Variants of a nanobody against an Activator of Hsp90 ATPase homologue domain

The starting design is a 121-residue nanobody modelled against an alphaproteobacterial target, the Activator of Hsp90 ATPase homologue 1/2-like C-terminal domain-containing protein. All structures and binding effects described here are computed rather than measured.

Target sequence: MTDTTIRKSVFLAAPKSRVWEFLSKAELLGKWFHPAQHDLVQGEDYVLTSQKDGDRMCWGTVEKADPTDYMKWSFTVGPLNGAMTTVEWFLEDTAGGTRLSLAHSGLPEGSDGYGLVMALDKGWHGFLANLHDMD

Starting binder: DVQLVESGGGLVQAGGSLRLSCAASGFTIYDYEMFWGRQAPGKGREWVSDILNGSDQTYYASSVKGRFTISRDNAKNTLYLQMNNLKPEDTALYYCVKRTWTLPMEKTTVWGQGTQVTVSS

Folding the sequences together gives this model.
């Protein structure tokens, strides 16, 4: 086993088209995660900002966007010191809603990275709970 | 004691240029992430541009990309923002900010008092 990947799933009582808006629309991202400066569009750089002070929190490029099915971000945060990771979003129809899944890979390995990975895992859990609670 | 003092703001016509300066004391500017933020009247604070510690890697908000350039002079311990082709929507109080990450999505910041930029049509 050579790779550390954070994996999360949440069920949302909404169609895939609505869930997609919460991943791609700048304002809607801000309701559960961080506001974006622009809607997330394939091939374009994105910056997610702090609601508190407007500062840059997370950034990267939208590497792939298959509307309502799949989105892939390159993704980094300040403590990664410019190292890019990969965040993948998967949307699947279910009875009564959408299963939204996250895979966050490319994370630092070894003992030096454990604290960062644990903090990211906890952060994702909390943000996805916010999304679930607001639906 | 960490202090950040901005200067270089003023009134300028649309299309004009200004260069903002931020004199830093109490720390070595090269060792920290530095950014420019701004606050337009009636708006929240907005990240404009940053420069990473220990490198010349820079990032810009899409609204200023291609028009603004962040730089620093390590010998003078001073951060700069060169603002070209200014527009009325660039009117804001501009802040110099020292950023320190404590966790992946948590940080502390030290803000200067700001320098006003007003762009008239």
């Amino acid at each position: 086993m050579t790779d550390t990947t954070i994996r999360k799933s949440v069920f949302l009582a909404a169609p895939k088209s609505r869930v997609w808006e919460f991943l791609s629309k700048a304002e809607l991202l801000g309701k559960w995660f961080h506001p974006a400066q622009h809607d997330l569009v394939q091939g374009e750089d994105y910056v997610l900002t702090s609601q508190k002070d407007g500062d840059r929190m997370c950034w990267g490029t939208v590497e792939k966007a298959d509307p309502t099915d799949y989105m892939k971000w390159s993704f980094t945060v300040g403590p990664l010191n410019g190292a890019m990771t990969t965040v993948e979003w998967f949307l699947e129809d279910t009875a009564g809603g959408t299963r939204l899944s996250l895979a966050h890979s490319g994370l630092p390995e070894g003992s030096d990275g454990y604290g960062l990975v644990m903090a990211l895992d906890k952060g994702w859990h909390g943000f996805l709970a916010n999304l679930h609670d607001m639906d | 004691d960490v202090q950040l003092v901005e200067s270089g703001g003023g009134l300028v016509q649309a299309g004009g240029s200004l260069r903002l300066s931020c004199a830093a004391s109490g720390f070595t500017i090269y060792d920290y992430e530095m950014f420019w933020g701004r606050q337009a009247p009636g708006k929240g604070r907005e990240w404009v541009s940053d420069i990473l510690n220990g490198s010349d890697q820079t990032y810009y908000a899409s609204s200023v990309k291609g028009r603004f350039t962040i730089s620093r002079d390590n010998a003078k311990n001073t951060l700069y923002l060169q603002m070209n082709n200014l527009k009325p929507e660039d009117t804001a109080l501009y802040y110099c900010v020292k950023r320190t990450w404590t966790l992946p999505m948590e940080k502390t910041t030290v803000w200067g008092q700001g320098t006003q930029v007003t762009v008239s049509s």

Numbering runs sequentially along each chain, without an antibody scheme, and residues belong to the binder unless marked as the target's.

The binder sits against a charged target loop. D50 in CDR2 forms a salt bridge with target R56, while in CDR3, R99 pairs with target D55 and K107 with target D53 and D55. Framework W47 lies against the same loop, making a backbone hydrogen bond to target G54. CDR3 also covers a nonpolar patch, with W101 on target M57, G78 and P79, and with P104 and M105 reaching helical residues. This design is the first baseline, and any candidate that ranks higher replaces it.

Y59 rests on target R56 and W59, and R99 pairs with target D55. Is complex formation favoured or disfavoured by Y59->D with R99->A? Disfavoured, in the prediction. D59 gains a salt bridge to target R56 but leaves target W59, A99 makes no lasting contact, and K107 loses its bridge to target D53. The losses probably outweigh the gains, though neither mutation can be blamed alone.

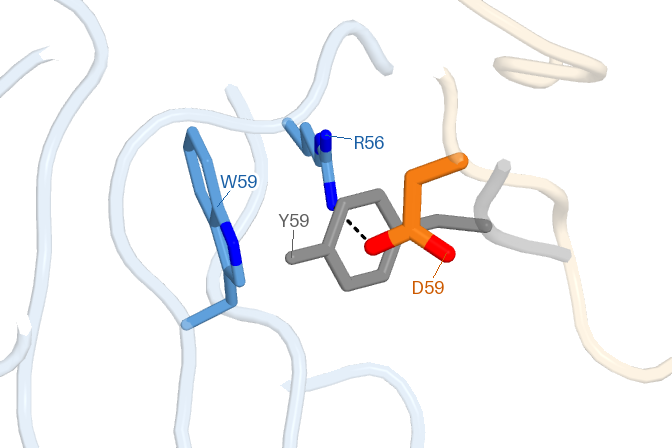
Y59->D beside target R56 and W59, with the old side chain gray, the new one orange and target residues blue. Each close-up shows one of several predicted models, with close polar atoms joined by dashes; a bond that most other predictions lack is treated as absent in the text.

Does a candidate with Y59->D, W101->Q and P104->M outperform the baseline, where Y59 touches target R56 and W59, W101 covers target M57, G78 and P79, and P104 meets target L116, A119 and L120? No, it is predicted to underperform badly, and no reliable binding arrangement emerges. Removing two aromatic rings and a loop-stiffening proline together may cost both packing and shape.

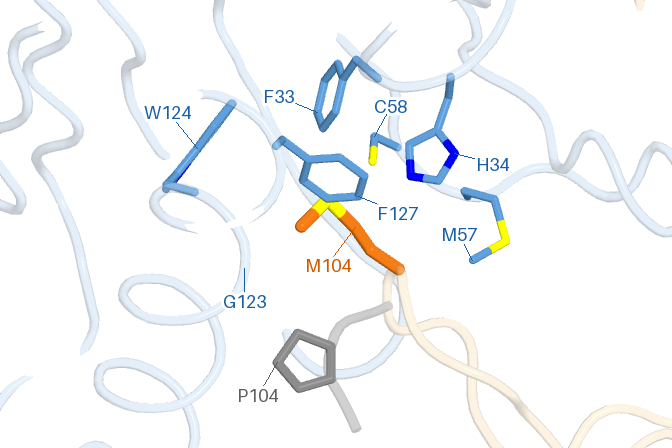
P104->M, overlaid on the baseline pose, with target F33, H34, M57, C58, G123, W124 and F127.

Does Y59->F, which removes the hydroxyl from the ring lying on target R56 and W59, damage the interface? No, predicted binding holds, and the baseline stays. F59 keeps contact with target R56 but not with target W59, suggesting that the hydroxyl adds little here.

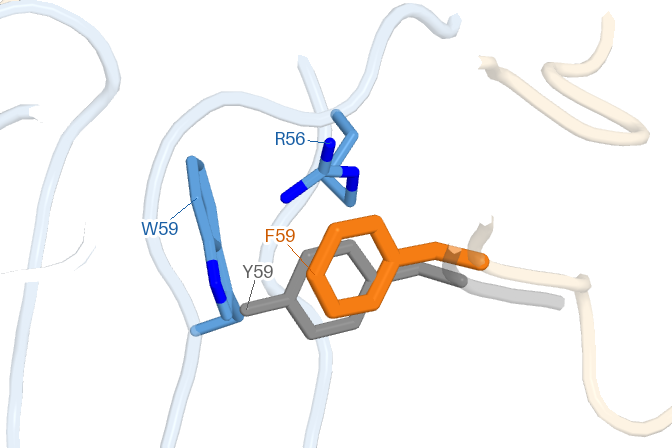
Y59->F beside target R56 and W59.

K107 bridges to target D53 and D55 and leans on target M57. What does K107->Y do to affinity? It sharply lowers predicted affinity, leaving the binder's placement uncertain. A bulky, neutral ring is probably a poor substitute for a flexible positive charge beside two carboxylates.

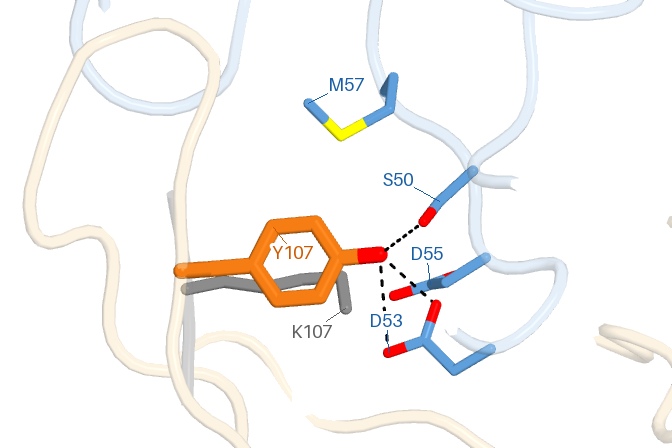
K107->Y with target S50, D53, D55 and M57.

D50 pairs with target R56, and M105 touches target F33 and F127. Is the binder improved by D50->E with M105->Y? It appears not; computed binding is far worse, with no dependable model of the complex. Glutamate keeps the charge, so crowding by the rigid tyrosine is a plausible cause, but the two mutations are not tested separately.

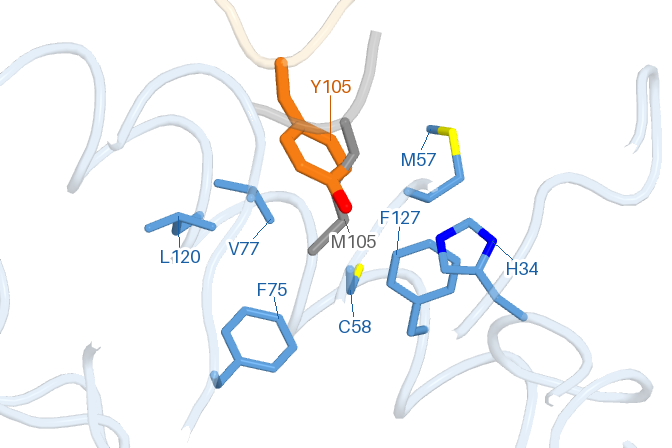
M105->Y, overlaid on the baseline pose, with target H34, M57, C58, F75, V77, L120 and F127.

Could N53->K, at a CDR2 position with no lasting target contact, weaken the interaction? Unlikely; it is predicted to strengthen it, and this candidate becomes the baseline. K53 lies against target N81 and forms a backbone hydrogen bond with it. L52 also reaches that loop residue, and E33 pairs with target R56, although M105, K107 and W111 each give up some packing. The longer side chain seems to help CDR2 grip a second target loop.

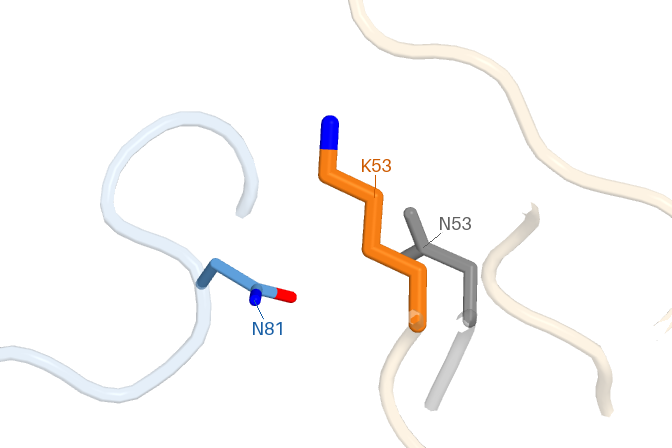
N53->K beside target N81.

F35 in CDR1 rests on target D55, D50 pairs with target R56, and L103 in CDR3 grazes target P79. Is complex formation favoured or disfavoured by F35->V, D50->E and L103->T together? Favoured, by the prediction, so all three enter the baseline. V35 and T103 only brush those same neighbours, E50 keeps the salt bridge, and P104 gains contact with target P79. E33 loses its bridge, and Y59 a hydrogen bond to target W59. Less nonpolar bulk beside the charged loop may help, but the contacts single out no cause.

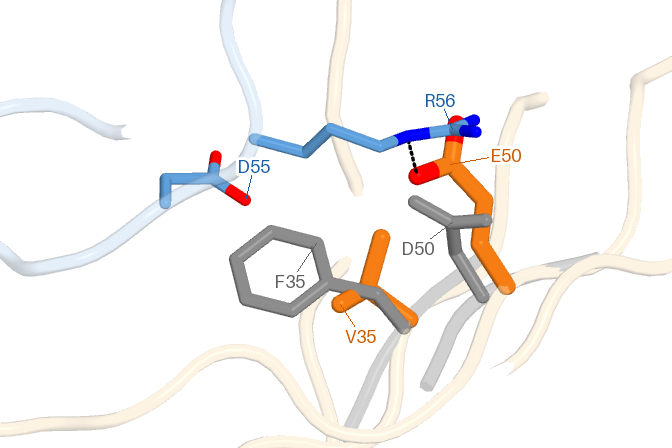
D50->E and F35->V beside target D55 and R56.

Does the L52->V candidate, which shortens the CDR2 side chain touching target N81, outperform the baseline? No, it underperforms by a wide predicted margin. V52 holds no contact, K53 stops packing against target N81, and K65 loses a salt bridge to target D45. E50 also sits near the like charge of target D55. Valine may be too short to keep CDR2 seated.

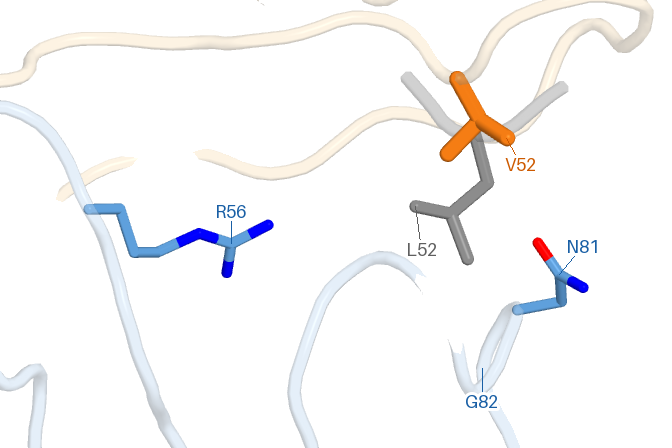
L52->V with target R56, N81 and G82.

E50 pairs with target R56, and M105 now lies against target G123 and F127. Would E50->D with M105->L damage the interface? No, the pair is expected to benefit binding, and both are carried forward. D50 keeps the bridge and L105 stays on target F127, while Y59 regains its hydrogen bond to target W59 and R99 settles against target D55. Leucine may fit the helical patch with less flexibility to lose, though the shorter acid could also contribute.

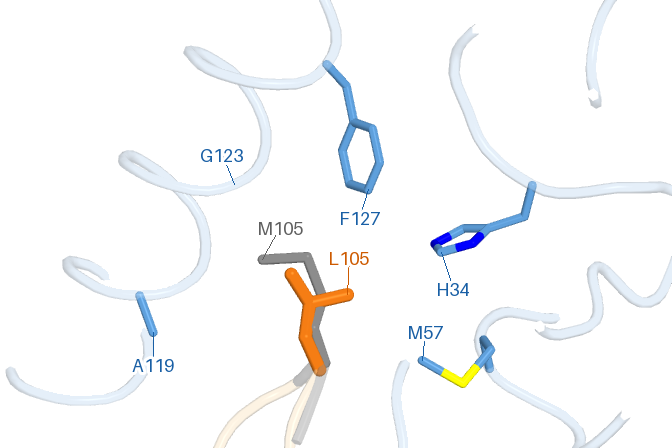
M105->L with target H34, M57, A119, G123 and F127.

In CDR2, L52 touches target N81 and Q57 just skims target G82. What do L52->G and Q57->V do to affinity? They lower it in the model. Neither new residue keeps a target contact, and K53 lets go of target N81, although CDR3 gains some packing. Losing the leucine's support is a likely reason, but the valine's share is unknown.

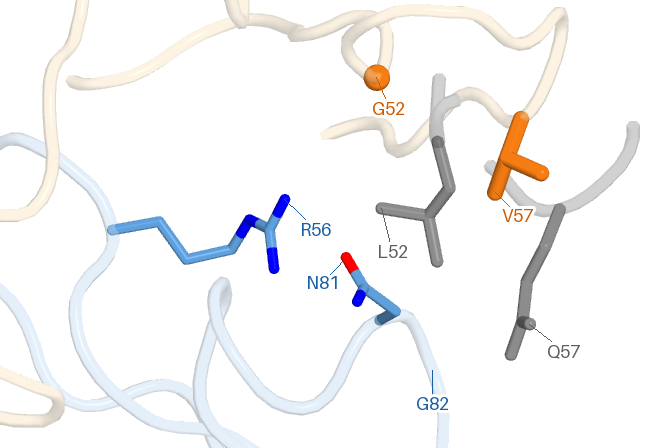
L52->G and Q57->V with target R56, N81 and G82.

Is the binder improved by K53->T, which replaces the lysine packed and hydrogen-bonded against target N81? It appears not; predicted binding worsens greatly. T53 has no stable partner, and new contacts from T109 and W111 to target D53 do not compensate. A short, branched side chain probably cannot lie along the target loop as lysine does.

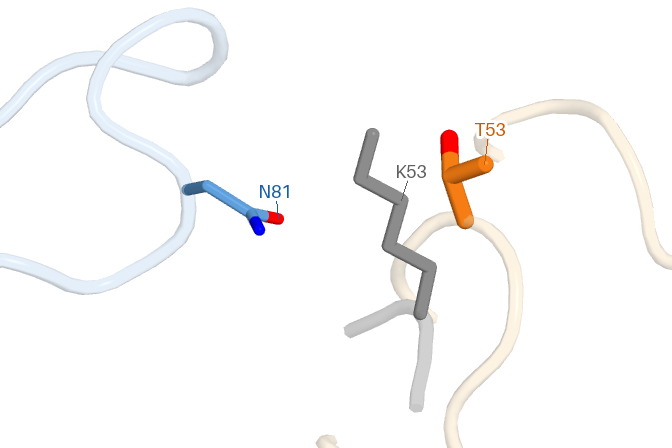
K53->T beside target N81.

D50 pairs with target R56, L52 touches target N81, and Y59 lies on target R56 and W59. Could D50->Q, L52->F and Y59->N weaken the interaction? Yes, the predicted weakening is severe, and the binder cannot be placed with confidence. Neutralising the acid while reshaping two packing residues may disturb too much of CDR2 at once.

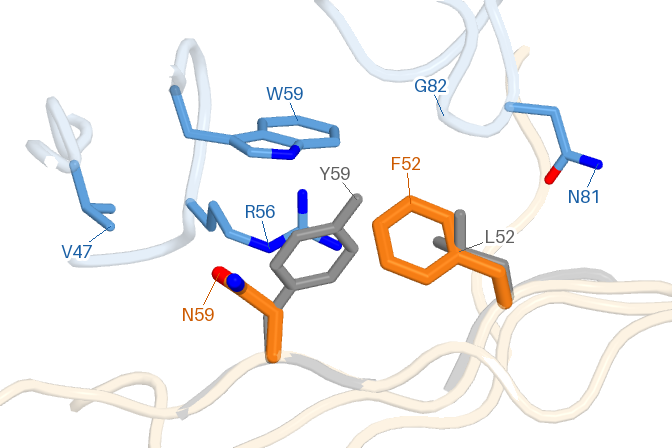
Y59->N and L52->F, overlaid on the baseline pose, with target V47, R56, W59, N81 and G82.

R99 touches and pairs with target D55, while sitting near the like charge of target R56. Is complex formation favoured or disfavoured by R99->L? Strongly disfavoured, according to a prediction that yields no trustworthy arrangement. The lost salt bridge probably matters. However, the earlier candidate containing A99 still docked, so leucine's greasy bulk among charged groups may carry an extra cost.

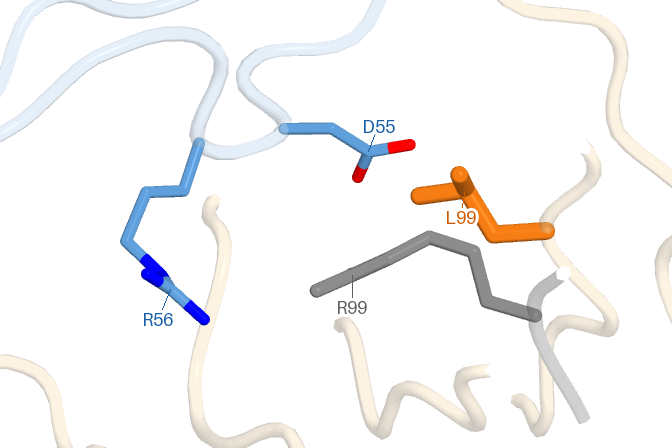
R99->L beside target D55 and R56.

L52 still touches target N81 in the baseline that carries D50 and L105. Does an L52->V candidate outperform this baseline? No, it is predicted to underperform, though by less than before. V52 again makes no lasting contact, and K53 loses its backbone hydrogen bond to target N81. A loss in both settings suggests that leucine's extra reach matters.

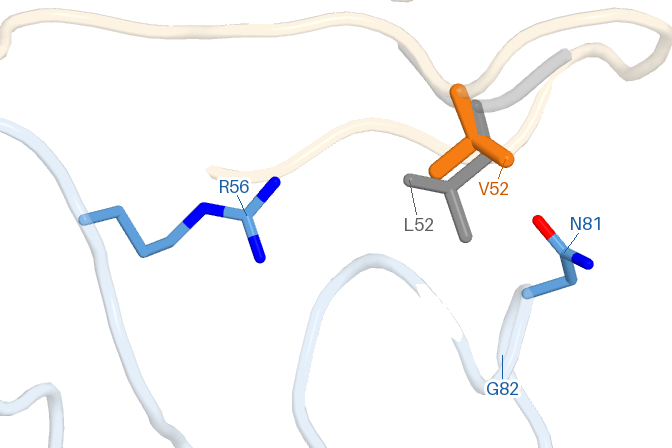
L52->V with target R56, N81 and G82.

D50 bridges to target R56, K53 holds target N81, and Y59 contacts target R56 and W59. Would D50->R, K53->L and Y59->D damage the interface? Yes, modelled binding suffers heavily, and no credible complex forms. Arginine at position 50 would be expected to repel target R56, although its effect cannot be separated from the other two.

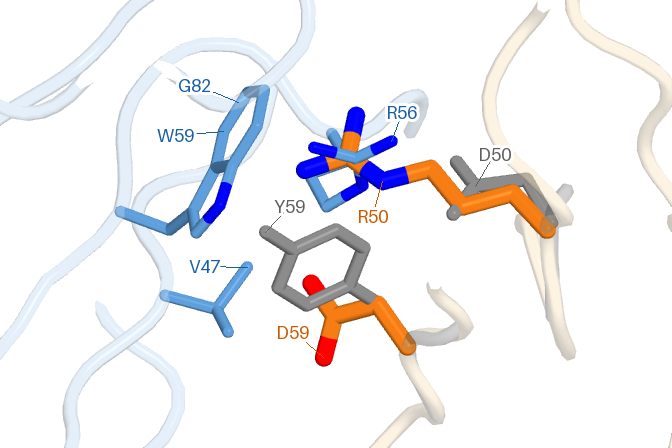
Y59->D and D50->R, overlaid on the baseline pose, with target V47, R56, W59 and G82.

Y59 rests on target R56 and W59 and hydrogen-bonds to the latter. What does Y59->M do to affinity? It raises predicted affinity and joins the baseline. M59 lies against target W59, a strand residue, and leaves target R56, which again pairs with E33. A flexible nonpolar chain may suit the tryptophan's face while leaving the arginine freer to reach the glutamate.

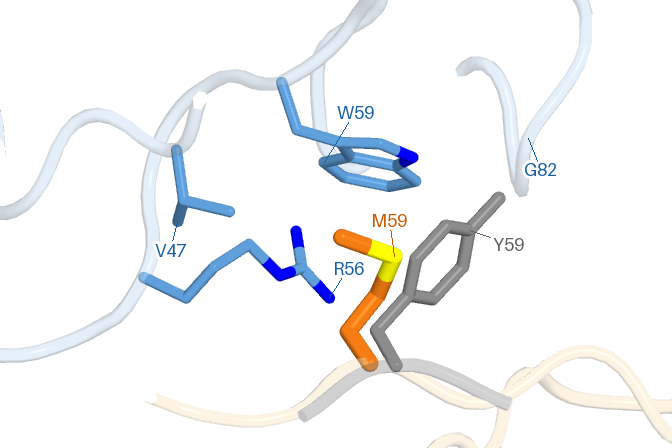
Y59->M with target V47, R56, W59 and G82.

Is the binder improved by M59->P, which replaces the methionine lying on target W59? It appears not; computed binding falls steeply. P59 touches target R56 instead, the E33 bridge disappears, and target N81 loses both the L52 contact and the K53 hydrogen bond. Proline restricts the backbone and lacks an amide hydrogen, so it may distort this side of CDR2.

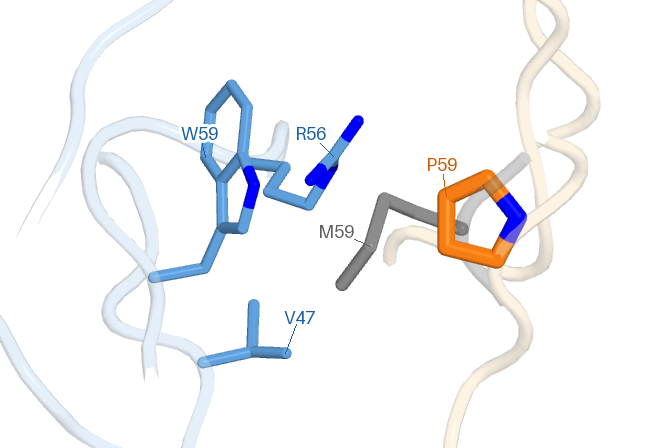
M59->P with target V47, R56 and W59.

Could L52->Q, which puts an amide in place of the leucine touching target N81, weaken the interaction? Yes, it is predicted to weaken it greatly. Q52 only grazes target R56, K53 comes away from target N81, and E33 loses its bridge. Glutamine is long enough, so the position seems to need leucine's shape or nonpolar character as well as its reach.

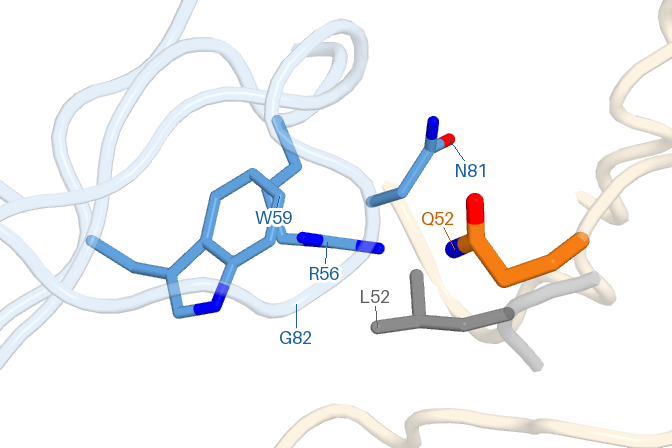
L52->Q with target R56, W59, N81 and G82.

The highest-ranked design carries F35->V, N53->K, Y59->M, L103->T and M105->L, with position 50 back at aspartate. Its predicted binding is far better than that of the starting design, and its interface is modelled with confidence.

Final binder: DVQLVESGGGLVQAGGSLRLSCAASGFTIYDYEMVWGRQAPGKGREWVSDILKGSDQTMYASSVKGRFTISRDNAKNTLYLQMNNLKPEDTALYYCVKRTWTTPLEKTTVWGQGTQVTVSS

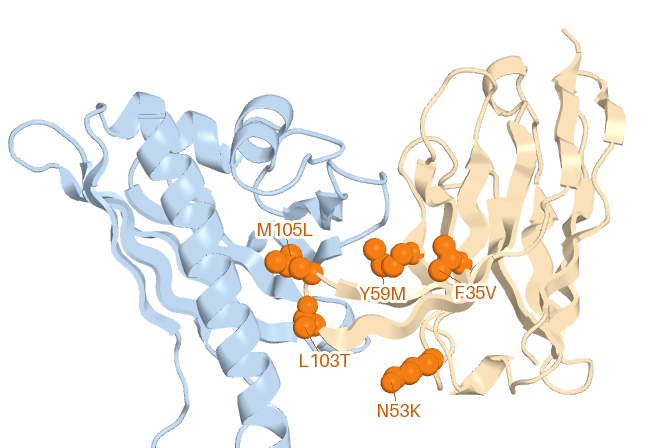
The final complex, with the target pale blue, the binder pale orange and side chains that differ from the start as orange spheres.

What, then, does this target want from a binder? The predictions favour complementary charges around the target loop from D53 to R56: lysine at 107 and arginine at 99 for its aspartates, and acids at 33 and 50 for its arginine. Either acid at 50 can make the bridge. They also favour leucine at 52 and lysine at 53 against target N81, and methionine at 59 against target W59, ahead of tyrosine or phenylalanine.

On the nonpolar patch, the favoured design keeps W101 over target M57, G78 and P79, P104 against target L116, A119 and L120, and L105 on target F127, although these positions change only in combined candidates. Framework W47 on the charged loop and S62 on target Q37 and H38 complete the modelled interface and are never varied.

The predictions argue against replacing the positive charges at 99 and 107 with bulky neutral groups, shortening the side chain at 52 or making it polar, and placing threonine at 53 or proline at 59. With less certainty, because other mutations accompany them, they also argue against removing the acid at 50, putting aspartate at 59 or putting tyrosine at 105.